The target is the Immunity protein 30 domain-containing protein from Rufibacter.

Target sequence: MREIEDILTDINSFEPIDDDWLELDDLIGELLESNNPENGIRTLLNVLERFPEEDGAGVLWSIVHGLEHLDGYEQELIDSLLRQPSLLGVAMVRRIENTGQTEIAGRKVEEIYGTLLSHPKLPESVKDYVVDYKK

Starting minibinder, 64 residues: MSREFRKIKYKLYSEVGFDGEPGDYEEIVKYVLKKNGQDPSNVTEEEFEILVESVKEEIKKFLQ

Predicted starting complex, target first:
Amino acid sequence: MREIEDILTDINSFEPIDDDWLELDDLIGELLESNNPENGIRTLLNVLERFPEEDGAGVLWSIVHGLEHLDGYEQELIDSLLRQPSLLGVAMVRRIENTGQTEIAGRKVEEIYGTLLSHPKLPESVKDYVVDYKK
Amino acid sequence: MSREFRKIKYKLYSEVGFDGEPGDYEEIVKYVLKKNGQDPSNVTEEEFEILVESVKEEIKKFLQ
Repeated sequence: MREIEDILTDINSFEPIDDDWLELDDLIGELLESNNPENGIRTLLNVLERFPEEDGAGVLWSIVHGLEHLDGYEQELIDSLLRQPSLLGVAMVRRIENTGQTEIAGRKVEEIYGTLLSHPKLPESVKDYVVDYKK
Repeated sequence: MSREFRKIKYKLYSEVGFDGEPGDYEEIVKYVLKKNGQDPSNVTEEEFEILVESVKEEIKKFLQ
């Protein structure tokens, strides 16, 4: 079992080659199986920020599912979205809303969508999802 | 689990989604590949489209 800091370093330096994301999938699994996976929440969200228009050939959904099984990710999610709106960050907001929850980290979900629509870094390909979810 | 299977599993997830447990999704993909006689190491574009529809149908049955 590697130290969490070494796992986080490898995640932070990951780049897909030829659309191959499987090394990242291995790293995500290693982090989630570590003794203190909550220390990696921001690092996982930073991956979504680095690839904001992608789902990593499906691999980035492992981040979504992993975070949703951890405690205390909601504030980090909102902070991440405010730094760089991302396809799967927005998807996580919608998934939380779909559970019946109307606020995330003290912000109304409706207001979160509004903030994202005016965000200067909102990727054009993500905008349609935010519009659809806000209705 | 082969590298080719993992790539197909994840690529399919981008098209089909699944709100259940990842392990259940994996078993559904295995089942469909076997049922369709599809080799995960050699899936053509046409076969992939068939696989997407087959997995969607199987997910519906699973969630019933």

Every structure and every effect on binding described here comes from computer modelling, not from an experiment, so each is a prediction.

### Variant 1: Tyr10His

In the starting design, Tyr10 on helix 1 packs against the target's Leu22, Asp25, Gly58 and Val59 and hydrogen-bonds to Asp25 and Ser62. What does a smaller histidine do there?

Predicted affinity rises plainly, and Tyr10His is carried into the baseline. The modelled pose shifts. His10 keeps the hydrogen bond to Asp25 and the packing on Asp25, Gly58 and Val59, but gives up Leu22 and Ser62. Fewer contacts cannot explain a gain; perhaps histidine, which can take on positive charge, suits acidic Asp25 better than a phenol does.

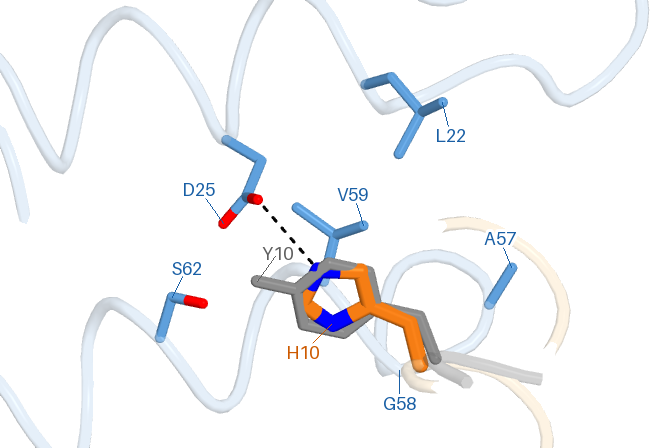
Close-up of Tyr10His, with the old side chain gray, the new one orange and target residues including Leu22, Asp25, Val59 and Ser62 blue. Only one of the repeated predictions is pictured each time, with dashes for its possible hydrogen bonds; the discussion ignores those that don't recur across predictions.

### Variant 2: Pro22Ala

Pro22 sits in the loop between helices 1 and 2 and has no steady contact with the target in the baseline. Does trimming it to alanine matter?

The change is predicted to be strongly deleterious, so the baseline keeps Pro22. The model no longer settles on a reliable placement for the binder. Lost contacts cannot be the reason, since there were none; proline's stiff backbone may help hold the loop in shape.

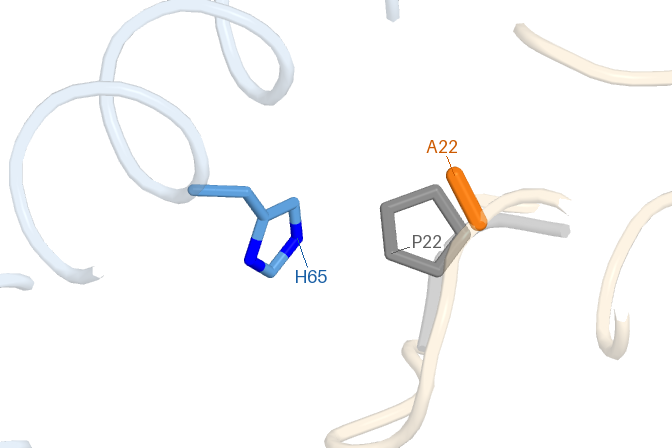
Close-up of Pro22Ala, with the target's His65 drawn.

### Variant 3: Phe18Gly/Pro22Ala/Glu26Gln

Phe18 lies near the end of helix 1, Pro22 in the loop and Glu26 on helix 2. None has a steady target contact in the baseline. Can all three change at once?

The combination is computed to be highly unfavorable, and the baseline stands. No trustworthy pose emerges. Pro22Ala alone already does comparable harm, so this variant cannot show what the other two changes contribute.

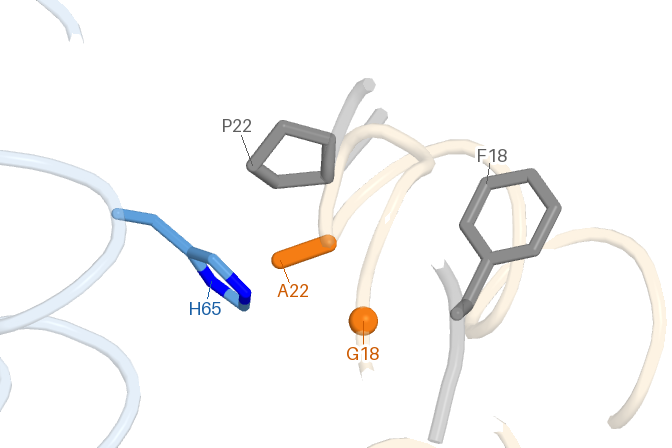
Close-up of Phe18Gly and Pro22Ala, the variant laid onto the earlier design's pose, with the target's His65 drawn.

### Variant 4: Arg6Gln

Arg6 on helix 1 packs on the target's Leu22 and forms salt bridges with Asp25 and Asp26. Will glutamine, polar but uncharged, serve in its place?

Predicted affinity falls sharply, and Arg6 stays. The binder's position on the target becomes uncertain. The likely reason is charge: glutamine can still hydrogen-bond, but it cannot form a salt bridge with either aspartate.

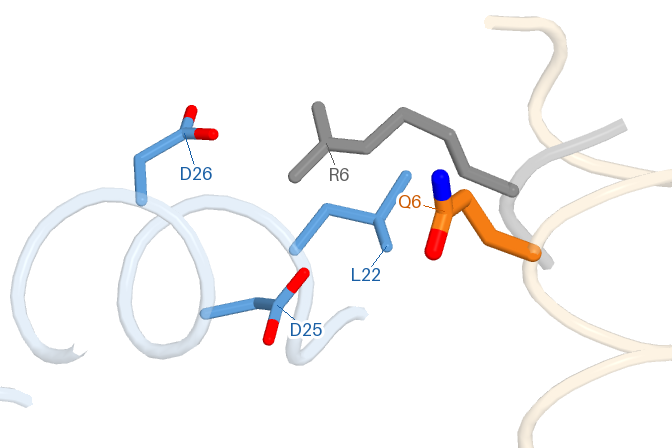
Close-up of Arg6Gln, the variant laid onto the earlier design's pose, with the target's Leu22, Asp25 and Asp26 drawn.

### Variant 5: Lys7Leu/Tyr25Glu/Glu26Gln

Lys7 on helix 1 has a salt bridge with the target's Asp20 and packs on Leu22. Tyr25 and Glu26, both on helix 2, make no steady contact. What follows from a greasy residue at 7, an acid at 25 and a neutral amide at 26?

The modelled interaction becomes much weaker, leaving the baseline as it was. The prediction offers no firm pose to read contacts from. Leucine could still pack on Leu22 but cannot pair with Asp20, which may contribute; the three changes are not separated here.

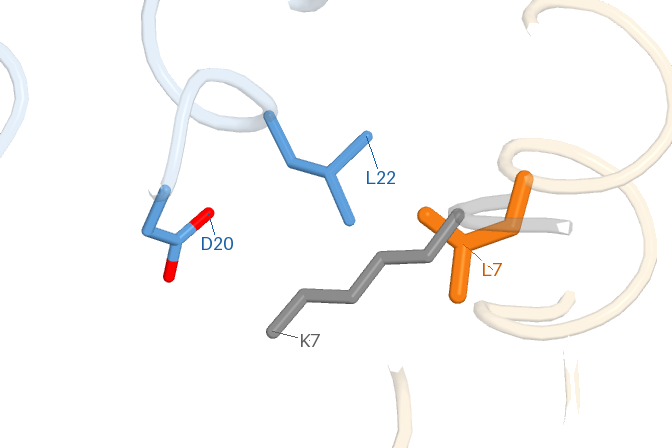
Close-up of Lys7Leu, with the target's Asp20 and Leu22 drawn.

### Variant 6: Glu26Gln

Now the change at Glu26 is made alone. The residue has no steady target contact, and glutamine is nearly the same size. Is the swap harmless?

It is predicted to be severely damaging, and Glu26 is retained. Once more the binder has no well-defined placement. The contacts do not explain this. Since size hardly changes, the missing negative charge is the natural suspect.

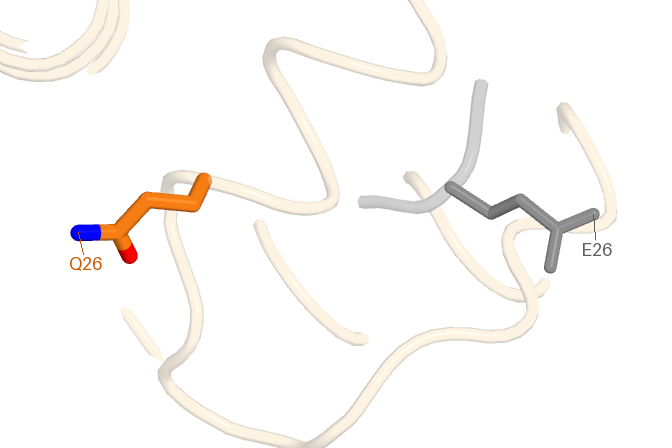
Close-up of Glu26Gln, the variant laid onto the earlier design's pose, with no target residue close enough to be drawn.

### Variant 7: Ser14Ala

Ser14 on helix 1 hydrogen-bonds to the target's Asp55 and to the backbone of Gly58. What if its hydroxyl is removed?

The change is computed to be very unfavorable, so serine remains in the baseline. The binder adopts a different pose, in which Ala14 packs on the target's Arg94 and Tyr133 and its backbone hydrogen-bonds to Asn98. An alanine side chain cannot form hydrogen bonds, which probably costs the original pose some of its hold.

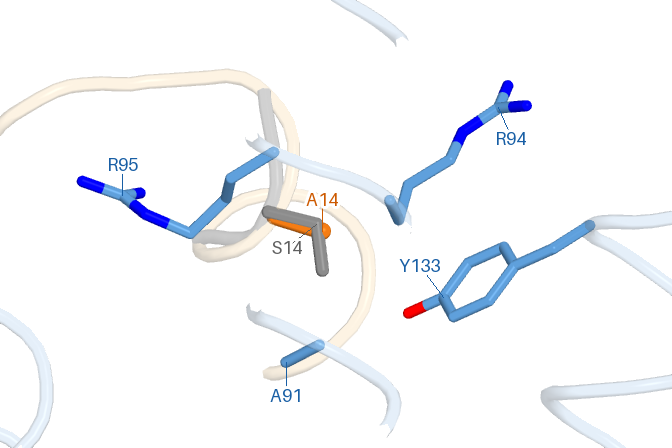
Close-up of Ser14Ala, the old binder laid onto the new pose, with the target's Ala91, Arg94, Arg95 and Tyr133 drawn.

### Variant 8: His10Tyr/Asp19Glu/Tyr25Phe

His10 hydrogen-bonds to the target's Asp25 and packs on Asp25, Gly58 and Val59. Asp19, late in helix 1, only grazes Arg95, and Tyr25 has no steady contact. Can tyrosine return at 10 while 19 gains length and 25 loses its hydroxyl?

Predicted affinity drops by a wide margin, and none of the three is adopted. The model cannot place the binder with confidence. Restoring Tyr10 undoes an earlier gain, but that gain was smaller than this loss, so the remainder is unexplained.

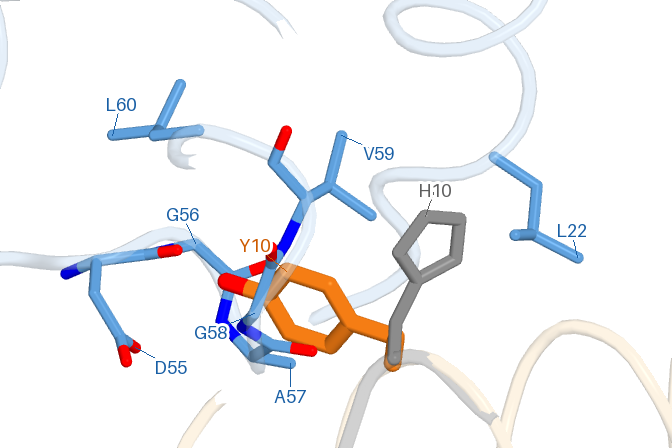
Close-up of His10Tyr, the variant laid onto the earlier design's pose, with target residues including Leu22, Asp55, Gly58 and Val59 drawn.

### Variant 9: Lys7Gly/His10Phe/Tyr13Glu

These three helix 1 residues all touch the target: Lys7 meets Asp20 and Leu22; His10 meets Asp25, Gly58 and Val59; Tyr13 packs on Trp61 and His65 and hydrogen-bonds to His65. What happens when glycine, phenylalanine and glutamate replace them?

The set is predicted to be heavily deleterious, and the baseline is unchanged. No dependable pose results. Together the changes remove a positive charge, a polar ring and an aromatic ring from the contact face, though their separate shares are unknown.

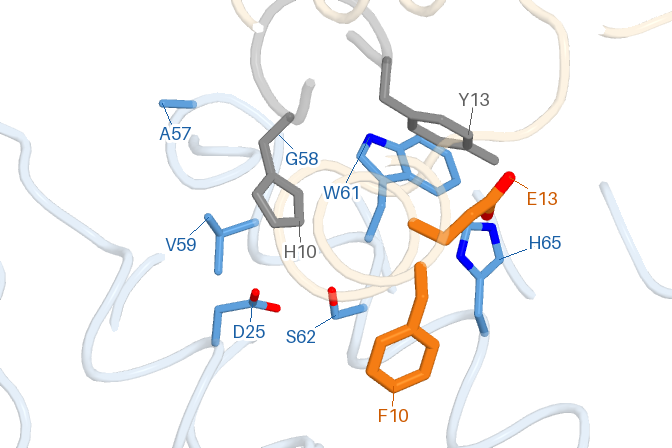
Close-up of His10Phe and Tyr13Glu, the variant laid onto the earlier design's pose, with target residues including Asp25, Val59, Trp61 and His65 drawn.

### Variant 10: Arg6Gly/Lys7Leu/Asp19Val

Arg6 pairs with the target's Asp25 and Asp26, Lys7 with Asp20, and both pack on Leu22. Asp19 makes only a marginal contact with Arg95. Can uncharged residues take over all three positions?

The modelled interaction weakens greatly, so all three charged residues stay. The binder's placement is left unresolved. Losing two positive charges opposite a cluster of aspartates is a plausible cause, and Arg6Gln alone points the same way.

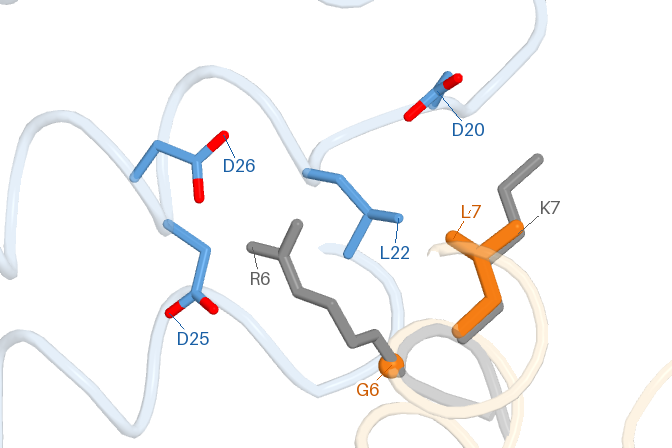
Close-up of Arg6Gly and Lys7Leu, the variant laid onto the earlier design's pose, with the target's Asp20, Leu22, Asp25 and Asp26 drawn.

### Variant 11: Arg3Glu/Glu21Lys/Pro22Asp

Arg3, near the start of helix 1, has a salt bridge with the target's Asp20 and packs on Leu22. Glu21 and Pro22, in the loop, touch nothing steadily. What do two charge reversals and a lost proline do?

They are computed to be strongly unfavorable together, and the baseline holds. The model gives no pose worth trusting. Glu3 would face Asp20 with like charge, a probable penalty, but replacing Pro22 may matter as much.

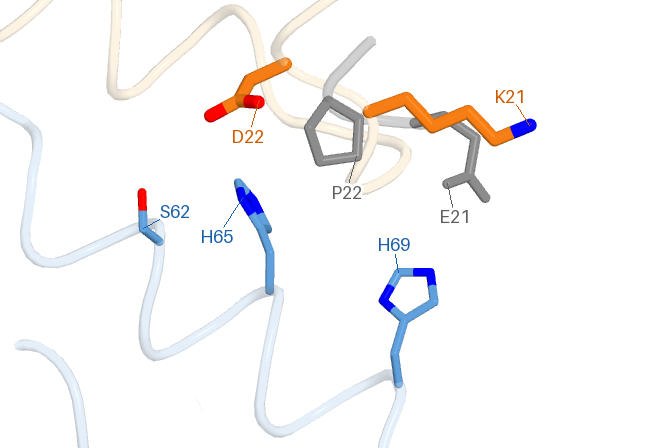
Close-up of Pro22Asp and Glu21Lys, the variant laid onto the earlier design's pose, with the target's Ser62, His65 and His69 drawn.

### Variant 12: Arg6Lys/Lys7Ile/Asp19Lys

Here Arg6, partner of the target's Asp25 and Asp26, keeps its positive charge as lysine. Lys7, which pairs with Asp20, becomes greasy, and Asp19, lightly touching Arg95, turns positive. Is charge at position 6 enough?

Not in this company: predicted affinity falls steeply, and nothing carries over. The pose is again indefinite. Lys19 would place positive charge near Arg95, a possible clash, yet the variant cannot say whether Lys6 itself is acceptable.

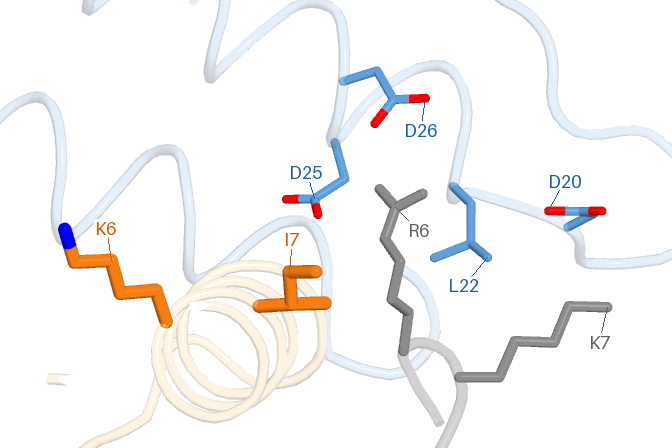
Close-up of Arg6Lys and Lys7Ile, the variant laid onto the earlier design's pose, with the target's Asp20, Leu22, Asp25 and Asp26 drawn.

### Variant 13: Arg6Asn/Lys7Val/His10Lys

Arg6 and Lys7 hold their salt bridges to the target's aspartates, and His10 its hydrogen bond to Asp25. Can a lysine at 10 make up for neutral residues at 6 and 7?

The trio is predicted to be badly damaging, and the baseline survives intact. No settled binding mode appears. One positive charge is added but two are lost, which may leave the aspartates poorly matched.

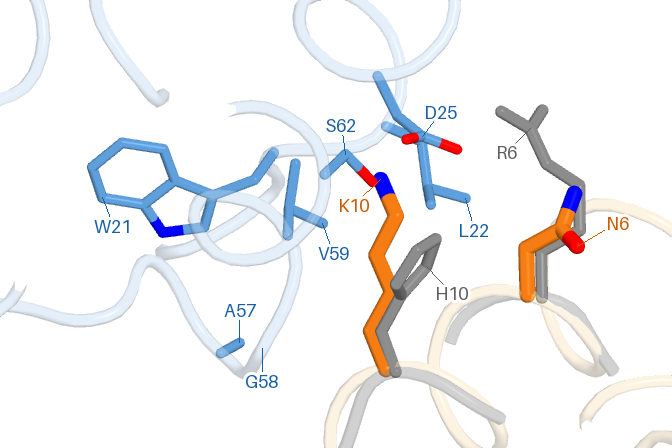
Close-up of His10Lys and Arg6Asn, the variant laid onto the earlier design's pose, with target residues including Leu22, Asp25, Val59 and Ser62 drawn.

### Variant 14: Glu21Asn/Asp24Glu/Tyr25Glu

Glu21 in the loop and Asp24 and Tyr25 at the start of helix 2 all lack steady target contacts. Can new side chains here bring this end of the binder into play?

The combination is predicted to be highly advantageous, and all three changes join Tyr10His in the baseline. Glu25 now hydrogen-bonds to the target's His65 and forms a salt bridge with Arg95. Asn21 packs on Asn98, and its backbone hydrogen-bonds to Arg95. Glu24 still touches nothing steadily. Elsewhere, His10 gains a hydrogen bond to the backbone of Gly58, and Glu26 packs on His65. Opposite charges at Glu25 and Arg95 offer a likely reason, though the three changes were not tested apart.

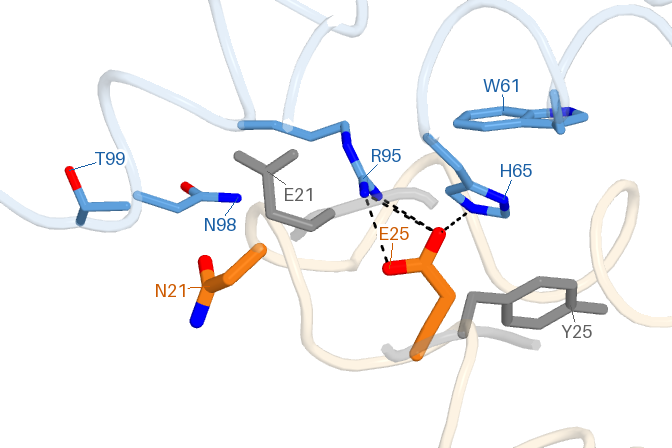
Close-up of Glu21Asn and Tyr25Glu, the old binder laid onto the new pose, with the target's Trp61, His65, Arg95, Asn98 and Thr99 drawn.

### Variant 15: Pro22Ala

In the new baseline, Pro22 does touch the target, packing on Glu68, Arg95 and Thr99. Does alanine fare differently now?

The change is still predicted to be deleterious, plainly so, and Pro22 stays. Ala22 keeps its packing on Glu68 and forms a backbone-to-backbone hydrogen bond with Arg95, while Asn21 picks up Thr99. The smaller side chain covers less of the target, which may outweigh those additions.

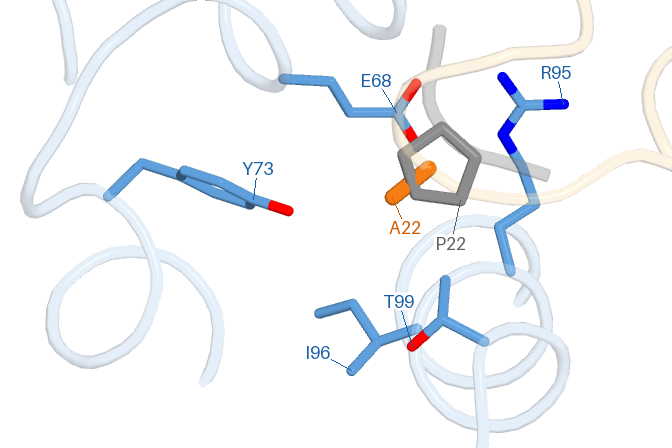
Close-up of Pro22Ala, with target residues including Glu68, Arg95 and Thr99 drawn.

### Variant 16: His10Tyr

His10 now hydrogen-bonds to the target's Asp25 and to the backbone of Gly58, and packs on Gly58 and Val59. Would the original tyrosine be better in this improved setting?

Predicted affinity falls plainly, so histidine is kept. Tyr10 regains Leu22 and Ser62 and still reaches Asp25, Gly58 and Val59, but loses the hydrogen bond to the Gly58 backbone. That loss may count for more than the extra packing.

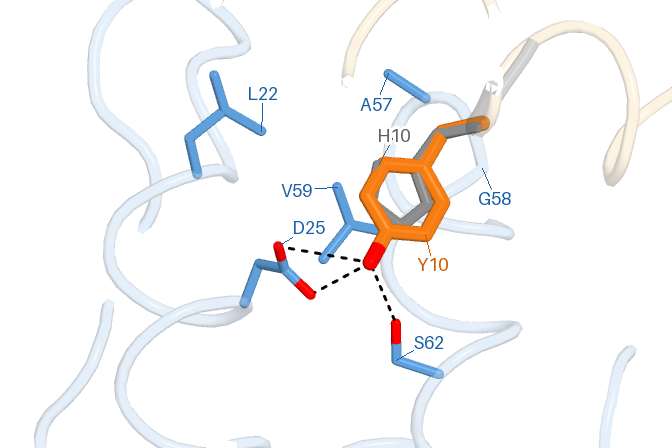
Close-up of His10Tyr, with target residues including Leu22, Asp25, Val59 and Ser62 drawn.

### The final design

The best design is the baseline set by variant 14, carrying Tyr10His/Glu21Asn/Asp24Glu/Tyr25Glu. It is predicted to bind far better than the starting design.

Final sequence: MSREFRKIKHKLYSEVGFDGNPGEEEEIVKYVLKKNGQDPSNVTEEEFEILVESVKEEIKKFLQ

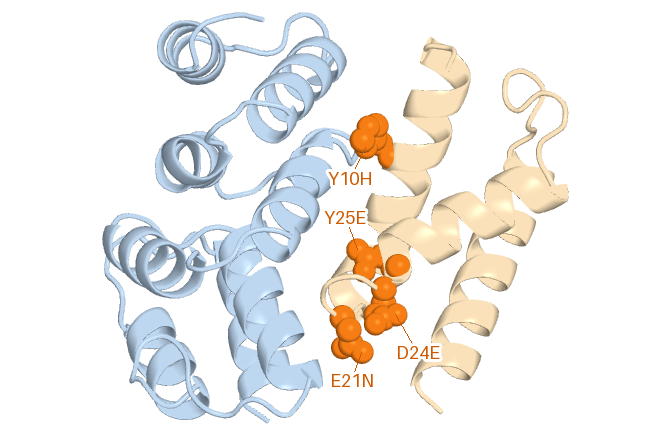
The whole final complex, target pale blue and binder pale orange, with the side chains that differ from the start as orange spheres.

### What this target wants

The predictions favor a positively charged start to helix 1, facing the target's Asp20, Asp25 and Asp26. Arg6 has the clearest support, because neutralizing it alone is costly. Arg3 and Lys7 fit the same pattern, but were changed only alongside other residues.

Further along, position 10 favors histidine over tyrosine in both settings where the two are compared directly. Position 14 favors serine, whose small hydroxyl reaches Asp55 and Gly58. Tyr13 packs on Trp61 and His65, and Phe18 on a greasy patch of Trp61, Leu87, Leu88, Ala91 and Tyr129. Aromatic side chains look apt at both, though neither was tested alone.

Around the loop, the predictions favor proline at 22 and an acid at 26, even where contacts do not show why. Glutamate at 25 suits Arg95 and His65, with the doubt that it improved matters only together with Asn21 and Glu24. What to avoid is neutralizing Arg6 or Glu26, removing the Ser14 hydroxyl, or replacing Pro22, even when a residue seems to touch nothing.